Nanobody substitutions against a Vagococcus DUF5067 protein

The target is a DUF5067 domain-containing protein from Vagococcus sp.

Target sequence: VVKDSESSYDSSKRVLKSPTFELTFLSAELKKDIDGNDSWYVYANIKNLSKESITPDSIWNAYLKFSDKEKSDEALYQQVLPKKDLDGSEYKTAIDNMSKEIKPNETMKVGVFYALPKDKSIFLSVINEDMTVFHTEELSIPFK

Starting nanobody, numbered sequentially: EVQLVESGGGLVQAGGSLRLSCVASGITFSLGVMAWYRQPPGNERDWVATIFGDLTTYADSVKGRFTVSRDNAKNTLYLQMNSLEPEDTATYYCWDFSRQIWGQGTLVTVSS

This is the structural model for those sequences.
Amino acid sequence: VVKDSESSYDSSKRVLKSPTFELTFLSAELKKDIDGNDSWYVYANIKNLSKESITPDSIWNAYLKFSDKEKSDEALYQQVLPKKDLDGSEYKTAIDNMSKEIKPNETMKVGVFYALPKDKSIFLSVINEDMTVFHTEELSIPFK
Amino acid sequence: EVQLVESGGGLVQAGGSLRLSCVASGITFSLGVMAWYRQPPGNERDWVATIFGDLTTYADSVKGRFTVSRDNAKNTLYLQMNSLEPEDTATYYCWDFSRQIWGQGTLVTVSS
Repeated sequence: VVKDSESSYDSSKRVLKSPTFELTFLSAELKKDIDGNDSWYVYANIKNLSKESITPDSIWNAYLKFSDKEKSDEALYQQVLPKKDLDGSEYKTAIDNMSKEIKPNETMKVGVFYALPKDKSIFLSVINEDMTVFHTEELSIPFK
Repeated sequence: EVQLVESGGGLVQAGGSLRLSCVASGITFSLGVMAWYRQPPGNERDWVATIFGDLTTYADSVKGRFTVSRDNAKNTLYLQMNSLEPEDTATYYCWDFSRQIWGQGTLVTVSS
């Protein structure tokens, strides 16, 4: 029997809790990318609850899906900023942290840019370890 | 550049066992989330198993028969497949959620 989800999502606090980590969405903001196109930036905290080092991008890509429709097969693309645009920006540390290791019991702040859909509707789907979606909600951006 | 290379596939009789390996080349093995998928002939890729540290999860169709594990010192992800059935025939792929890359796959054929 597949074990029921041990991950949970608290929409009011914006906290995803699993046996191995805790992720809290701290803020999301509307932005313009370097080409002037509409984008948005999400900033989060990740605490490593496991006994091994973990990487934020692995957690992010496995447990979170942002889309422009409630039941879309396609996720919004994460934007990759060129080094020339990232270096010296206020976003550098959080974006760089996505690929760094979080040691046991440590926390790390991370950030990701996404393109903003034309209709500006954004849905968060939270995915369990068995690769099923256990929570979906429409996001109101911005938030703090 | 990071590559994932699967091996260990082959032809096996129903009821048999195989152990697949997925080796990450050119880097220290990631401690993030990794998975096995399979693509039966003429079908889409289906999720098989996920590993994240000590946490493992399995698709219902393989639960109790397959075991995912990894050896971080060897940069290797394993899939132990027991009690194989003809329906397990597929090309098996490993997936790295951090880098969002696939391996090239290893074919498993289970004959009745």

All structures and outcomes here are computed predictions, not measurements.

1. What is the verdict on Leu31 to Phe, Gly53 to Ser and Phe97 to Leu? Prediction: neutral, so the parent sequence stays. In CDR1, Phe31 finds no steady partner. In CDR2, Ser53 gains a hydrogen bond to target Ser50. In CDR3, Leu97 still lies against target Ala62 and Met131 but loses the backbone bond to target Asn61. Gains and losses plausibly cancel.

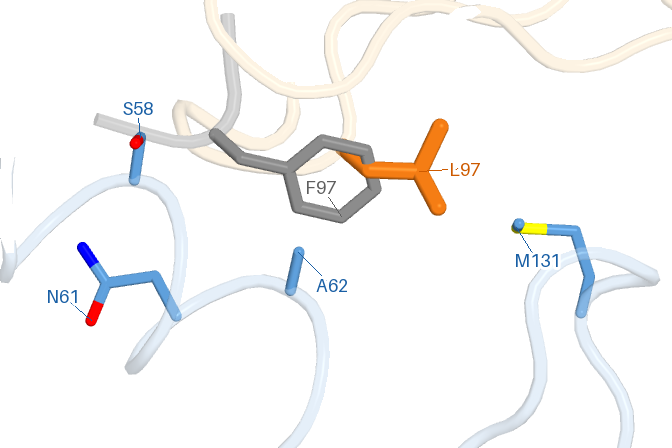
Phe97 to Leu near target Asn61, Ala62 and Met131, with the old side chain gray, the new one orange and target residues blue. Each close-up shows one of several predicted models, with close polar atoms joined by dashes; only those that persist from model to model count as bonds in the text.

2. Would Leu31 to Gly with Val33 to Ile be a step backward? Prediction: no, a step forward, and both carry into the new parent sequence. Leu31 only grazes target Ser53, whereas Gly31 hydrogen-bonds through its backbone to target Thr55. Ile33 keeps the backbone bond to target Ser58 and packs against the helix at Ile59 instead of Ala62. Shedding a side chain may let CDR1 settle closer, though either substitution could be responsible.

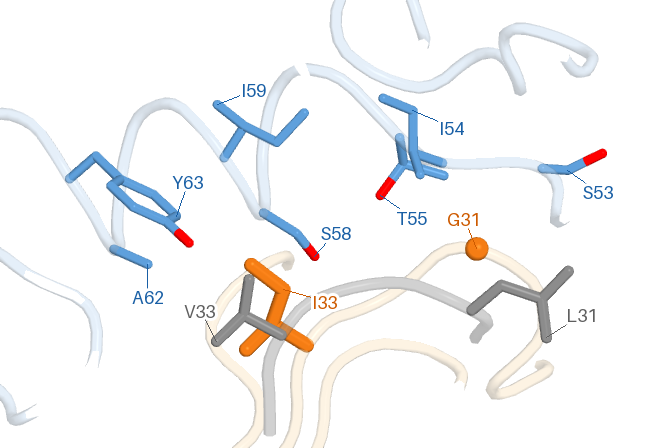
Val33 to Ile and Leu31 to Gly near target Thr55, Ser58 and Ile59.

3. Should Gly31 to Asp with Ser98 to Ile count as a downgrade? Prediction: yes, a large one, with no reliable docking. Ile cannot reproduce the hydrogen bonds Ser98 makes to target Thr55, Asp57 and Ser58. Asp31 also adds bulk and charge where glycine's backbone meets the target. Either could be costly.

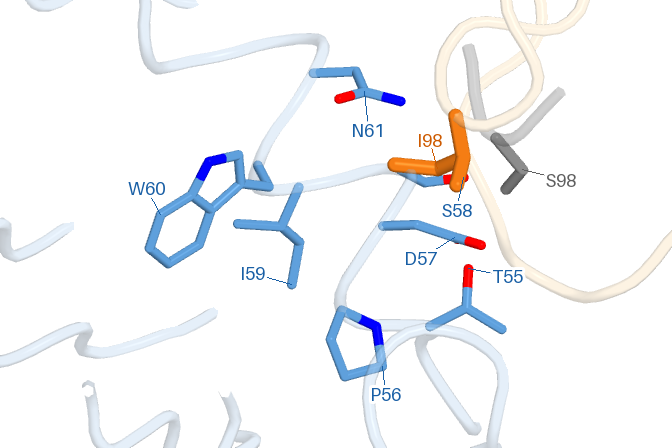
Ser98 to Ile, laid onto the earlier pose near target Thr55, Asp57 and Ser58.

4. Does combining Gly32 to Asn, Ile33 to Trp and Phe97 to Val lose or gain affinity? Prediction: it loses a great deal, and the binding mode becomes uncertain. In the parent sequence, Gly32 scarcely meets the target, while Ile33 and Phe97 both rest on its helix. Trp may be too large there, or Val too short.

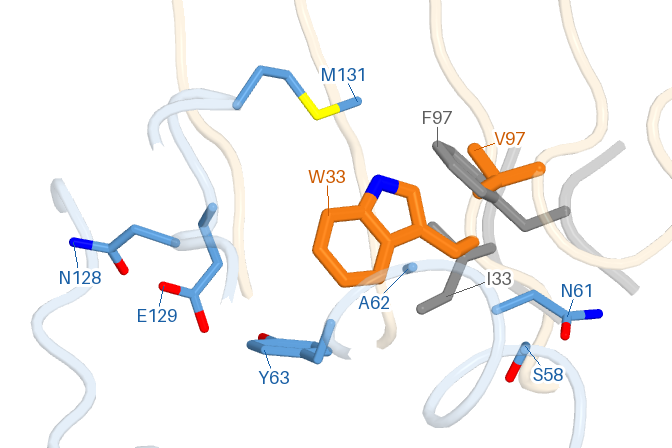
Ile33 to Trp and Phe97 to Val near target Ser58, Ala62 and Met131.

5. How does Ser30 to Tyr with Asp54 to Tyr stack up against the parent sequence? Prediction: far behind, without a dependable pose. Ser30 hydrogen-bonds to target Glu101, while CDR2's Asp54 sits near the like-charged target Glu52. Removing that repulsion sounds helpful, but these polar loops may not accommodate the large rings.

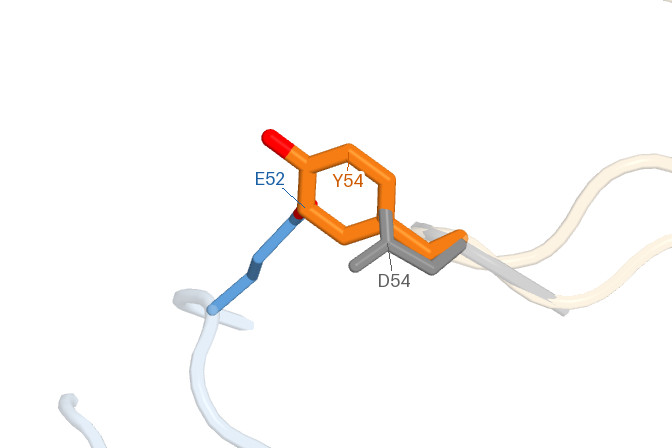
Asp54 to Tyr, laid onto the earlier pose near target Glu52.

6. What is the verdict on Ser30 to Leu with Gly31 to Asn? Prediction: unfavourable, with weaker binding. Leu30 gives up the hydrogen bond to target Glu101. Asn31 takes over that partner but loses glycine's backbone bonds to target Thr55, which appears to be a poor trade.

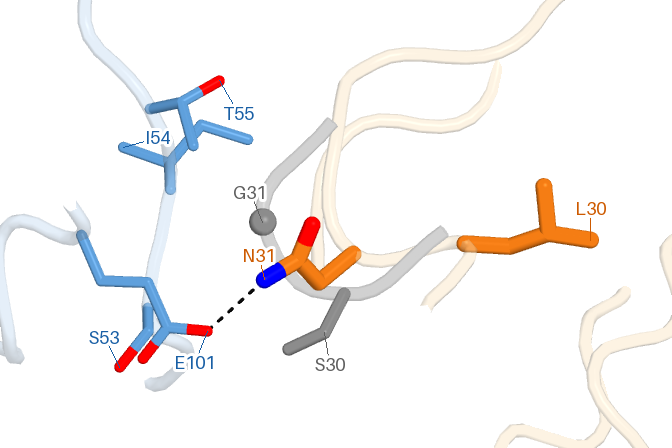
Gly31 to Asn and Ser30 to Leu near target Thr55 and Glu101.

7. Would Gly53 to Tyr with Ser98 to Asp be a step backward? Prediction: yes, binding worsens sharply. Where Gly53 makes little contact, Tyr53 packs against target Glu52 and Ile54 and hydrogen-bonds to target Thr55 and Ser58. However, the nanobody shifts, Ser30 and Gly31 lose their bonds, and Asp98 keeps none of serine's, perhaps repelled by target Asp57. New contacts at one position need not improve the whole interface.

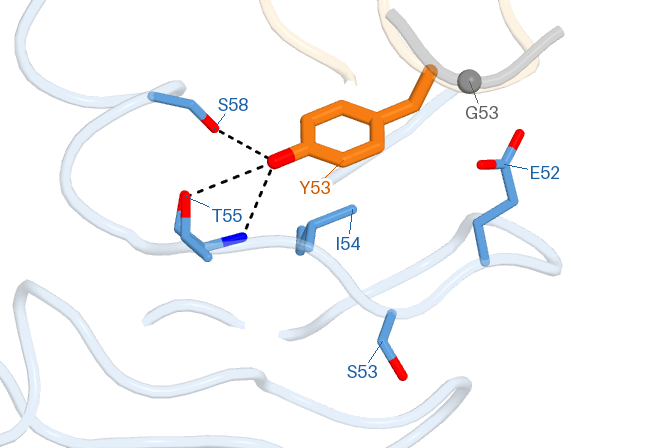
Gly53 to Tyr near target Glu52, Ile54, Thr55 and Ser58.

8. Is Ser30 to Ile with Asp54 to Glu a downgrade? Prediction: no, essentially a lateral move, and the parent sequence stays. Ile30 merely brushes target Glu101, and Glu54 preserves the like-charge pairing with target Glu52. Serine's hydrogen bond therefore looks dispensable, suggesting that position 31 matters more in variant 6.

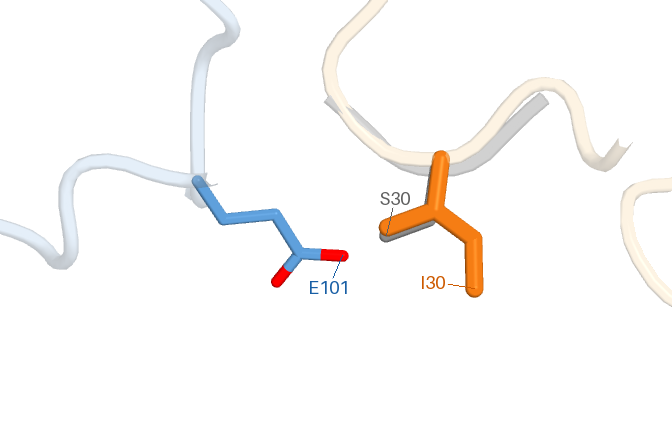
Ser30 to Ile near target Glu101.

9. Does Phe52 to Ile with Leu55 to Tyr lose or gain affinity? Prediction: it gains, and both CDR2 substitutions enter the parent sequence. Ile52 keeps target Thr20 and trades target Phe21, Ile54 and Ile59 for Tyr63. Leu55 packs only against target Glu129, whereas Tyr55 also covers target Pro19 and Thr20 and hydrogen-bonds to target Glu6. The binder's Asp54 now bonds to the backbone of target Lys51, and its unfavourable charge pairing disappears. The pair seems to reseat the loop.

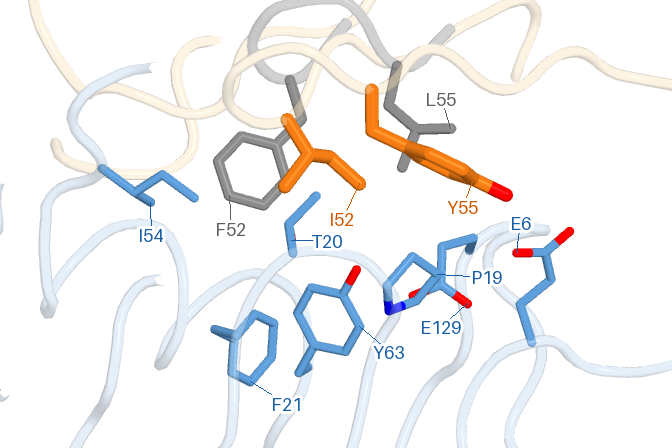
Phe52 to Ile and Leu55 to Tyr near target Glu6, Pro19, Thr20 and Tyr63.

10. How does the variant with Ile52 to Met, Gly53 to Asp and Phe97 to Gln compare? Prediction: far behind, with no convincing complex. Met alters the shape that meets target Thr20 and Tyr63, Asp53 brings negative charge toward target Glu52, and polar Gln replaces a ring resting on target Ser58 and Ala62. Their separate effects are unknown.

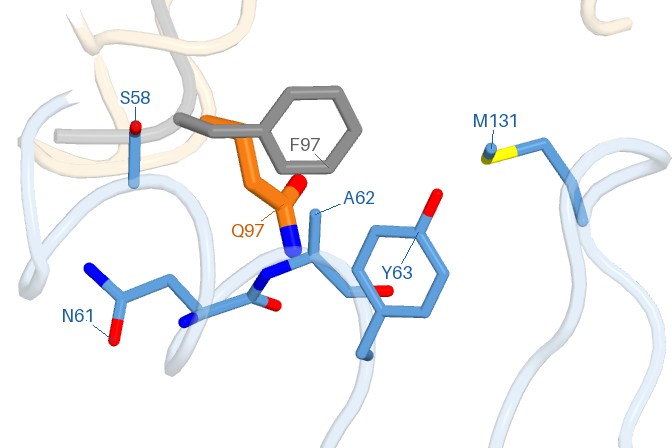
Phe97 to Gln, laid onto the earlier pose near target Ser58, Asn61 and Ala62.

11. What is the verdict on Ile52 to Thr, Gly53 to Ser and Asp54 to Leu? Prediction: strongly unfavourable, with no settled pose. Thr offers less hydrophobic surface than Ile, and Leu cannot make Asp54's side-chain hydrogen bonds to target Ser50 and Lys51. These are likelier causes than Ser53, which appears in neutral variant 1, albeit with different neighbours.

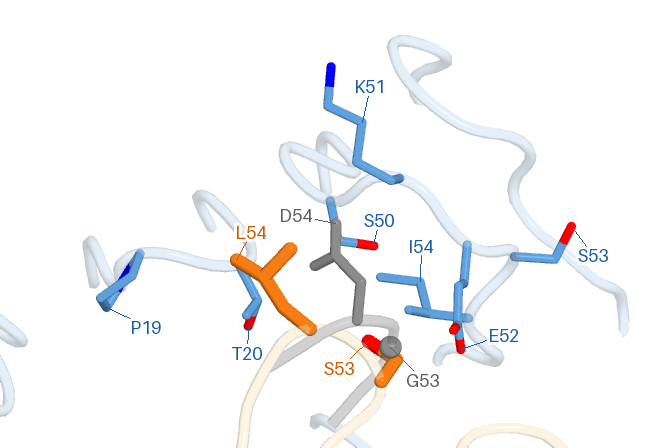
Asp54 to Leu and Gly53 to Ser near target Ser50, Lys51 and Glu52.

12. Would Ile33 to Met, Asp54 to Pro and Ser98 to Gly be a step backward? Prediction: yes, binding worsens. Met33 stays on the target helix, exchanging Ile59 for Tyr63. Pro54 loses the hydrogen bonds to target Ser50 and Lys51, and Gly98 retains only the backbone bond to target Asn61. The missing polar contacts probably explain the decline.

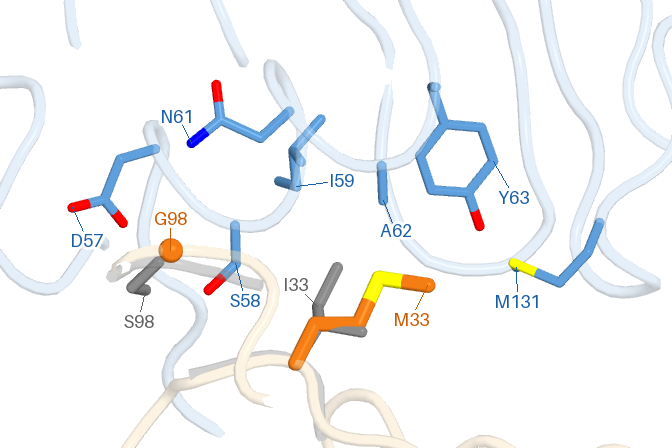
Ile33 to Met and Ser98 to Gly near target Asp57, Ser58, Ile59 and Tyr63.

13. Should Ile52 to Leu, Gly53 to Glu and Ser98 to Asp count as a downgrade? Prediction: yes, a severe one, leaving no trustworthy pose. Leu reshapes the contact with target Thr20 and Tyr63. Glu53 and Asp98 add acids where the parent sequence approaches target Glu52 and Asp57, so repulsion is a reasonable suspect.

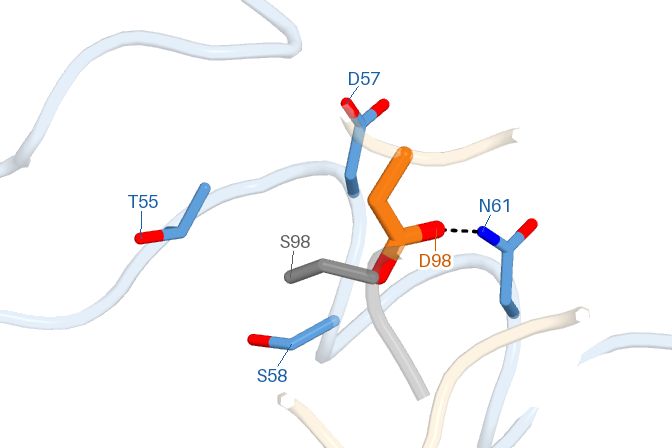
Ser98 to Asp near target Thr55, Asp57 and Asn61.

14. Does combining Ser30 to Thr, Gly32 to Tyr and Tyr55 to Phe lose or gain affinity? Prediction: it loses heavily. Thr30 drops the hydrogen bond to target Glu101. Tyr32 leans on target Thr55, which no longer bonds to the binder's Ser98. Phe55 keeps target Pro19 and Thr20 but loses target Glu6 and Glu129. These modest changes do not fully explain so large a fall.

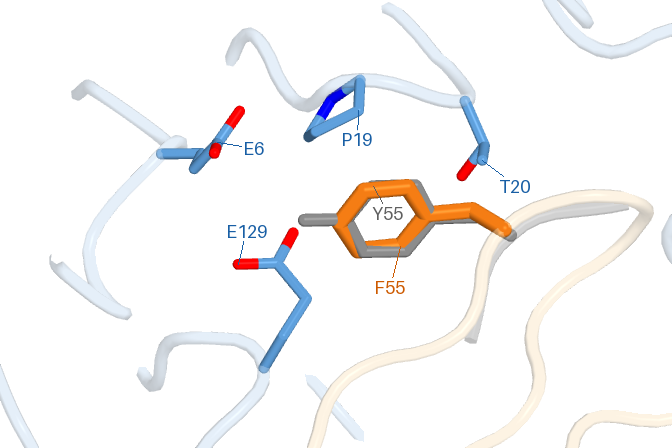
Tyr55 to Phe near target Glu6, Pro19, Thr20 and Glu129.

15. How does the variant with Ser30 to Lys, Gly32 to Asn and Gln100 to Leu stack up? Prediction: ahead, and all three are kept. Lys30 replaces a hydrogen bond with a salt bridge to target Glu101. Asn32 hydrogen-bonds to target Thr55, which glycine hardly reaches, while CDR3's Leu100 packs against target Asn61 as Gln does. The new polar contacts plausibly outweigh the lost bond from Ser98 to target Thr55 and the lost salt bridge from the binder's Arg70 to target Glu52.

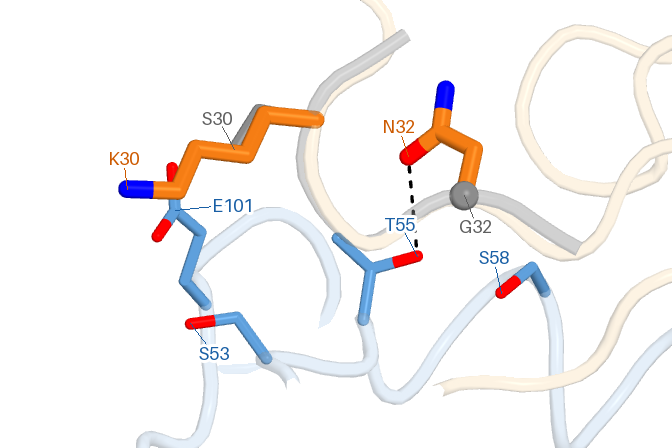
Ser30 to Lys and Gly32 to Asn near target Thr55 and Glu101.

Variant 15 is the best overall, with a confidently modelled interface and predicted binding far better than the starting nanobody's.

Final sequence: EVQLVESGGGLVQAGGSLRLSCVASGITFKGNIMAWYRQPPGNERDWVATIIGDYTTYADSVKGRFTVSRDNAKNTLYLQMNSLEPEDTATYYCWDFSRLIWGQGTLVTVSS

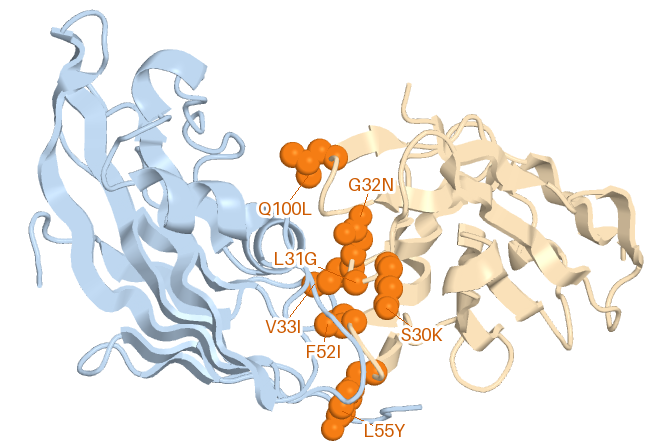
The final complex, with the target pale blue, the binder pale orange and side chains that differ from the start as orange spheres.

What does this target want? The predictions favor hydrophobic packing on its helix, bordered by precise polar contacts. Binder Ile33 and Phe97 cover the helix around Ser58 and Ala62, with Leu100 against Asn61. Binder Ile52 meets target Thr20 and Tyr63, Tyr55 covers target Pro19 and Thr20, and framework Trp47 rests on target Asp130 and Met131.

Around that core, they favor a positive residue at binder position 30 for target Glu101, Gly31 and a modest polar residue at 32 for target Thr55, Asp54 for target Ser50 and Lys51, and a small hydroxyl at 98 for target Asp57. They disfavor acids at binder positions 31, 53 and 98, large rings at 32, 33 and 53, and any loss of Ser98. Because every variant combines substitutions, these single-position preferences remain inferences.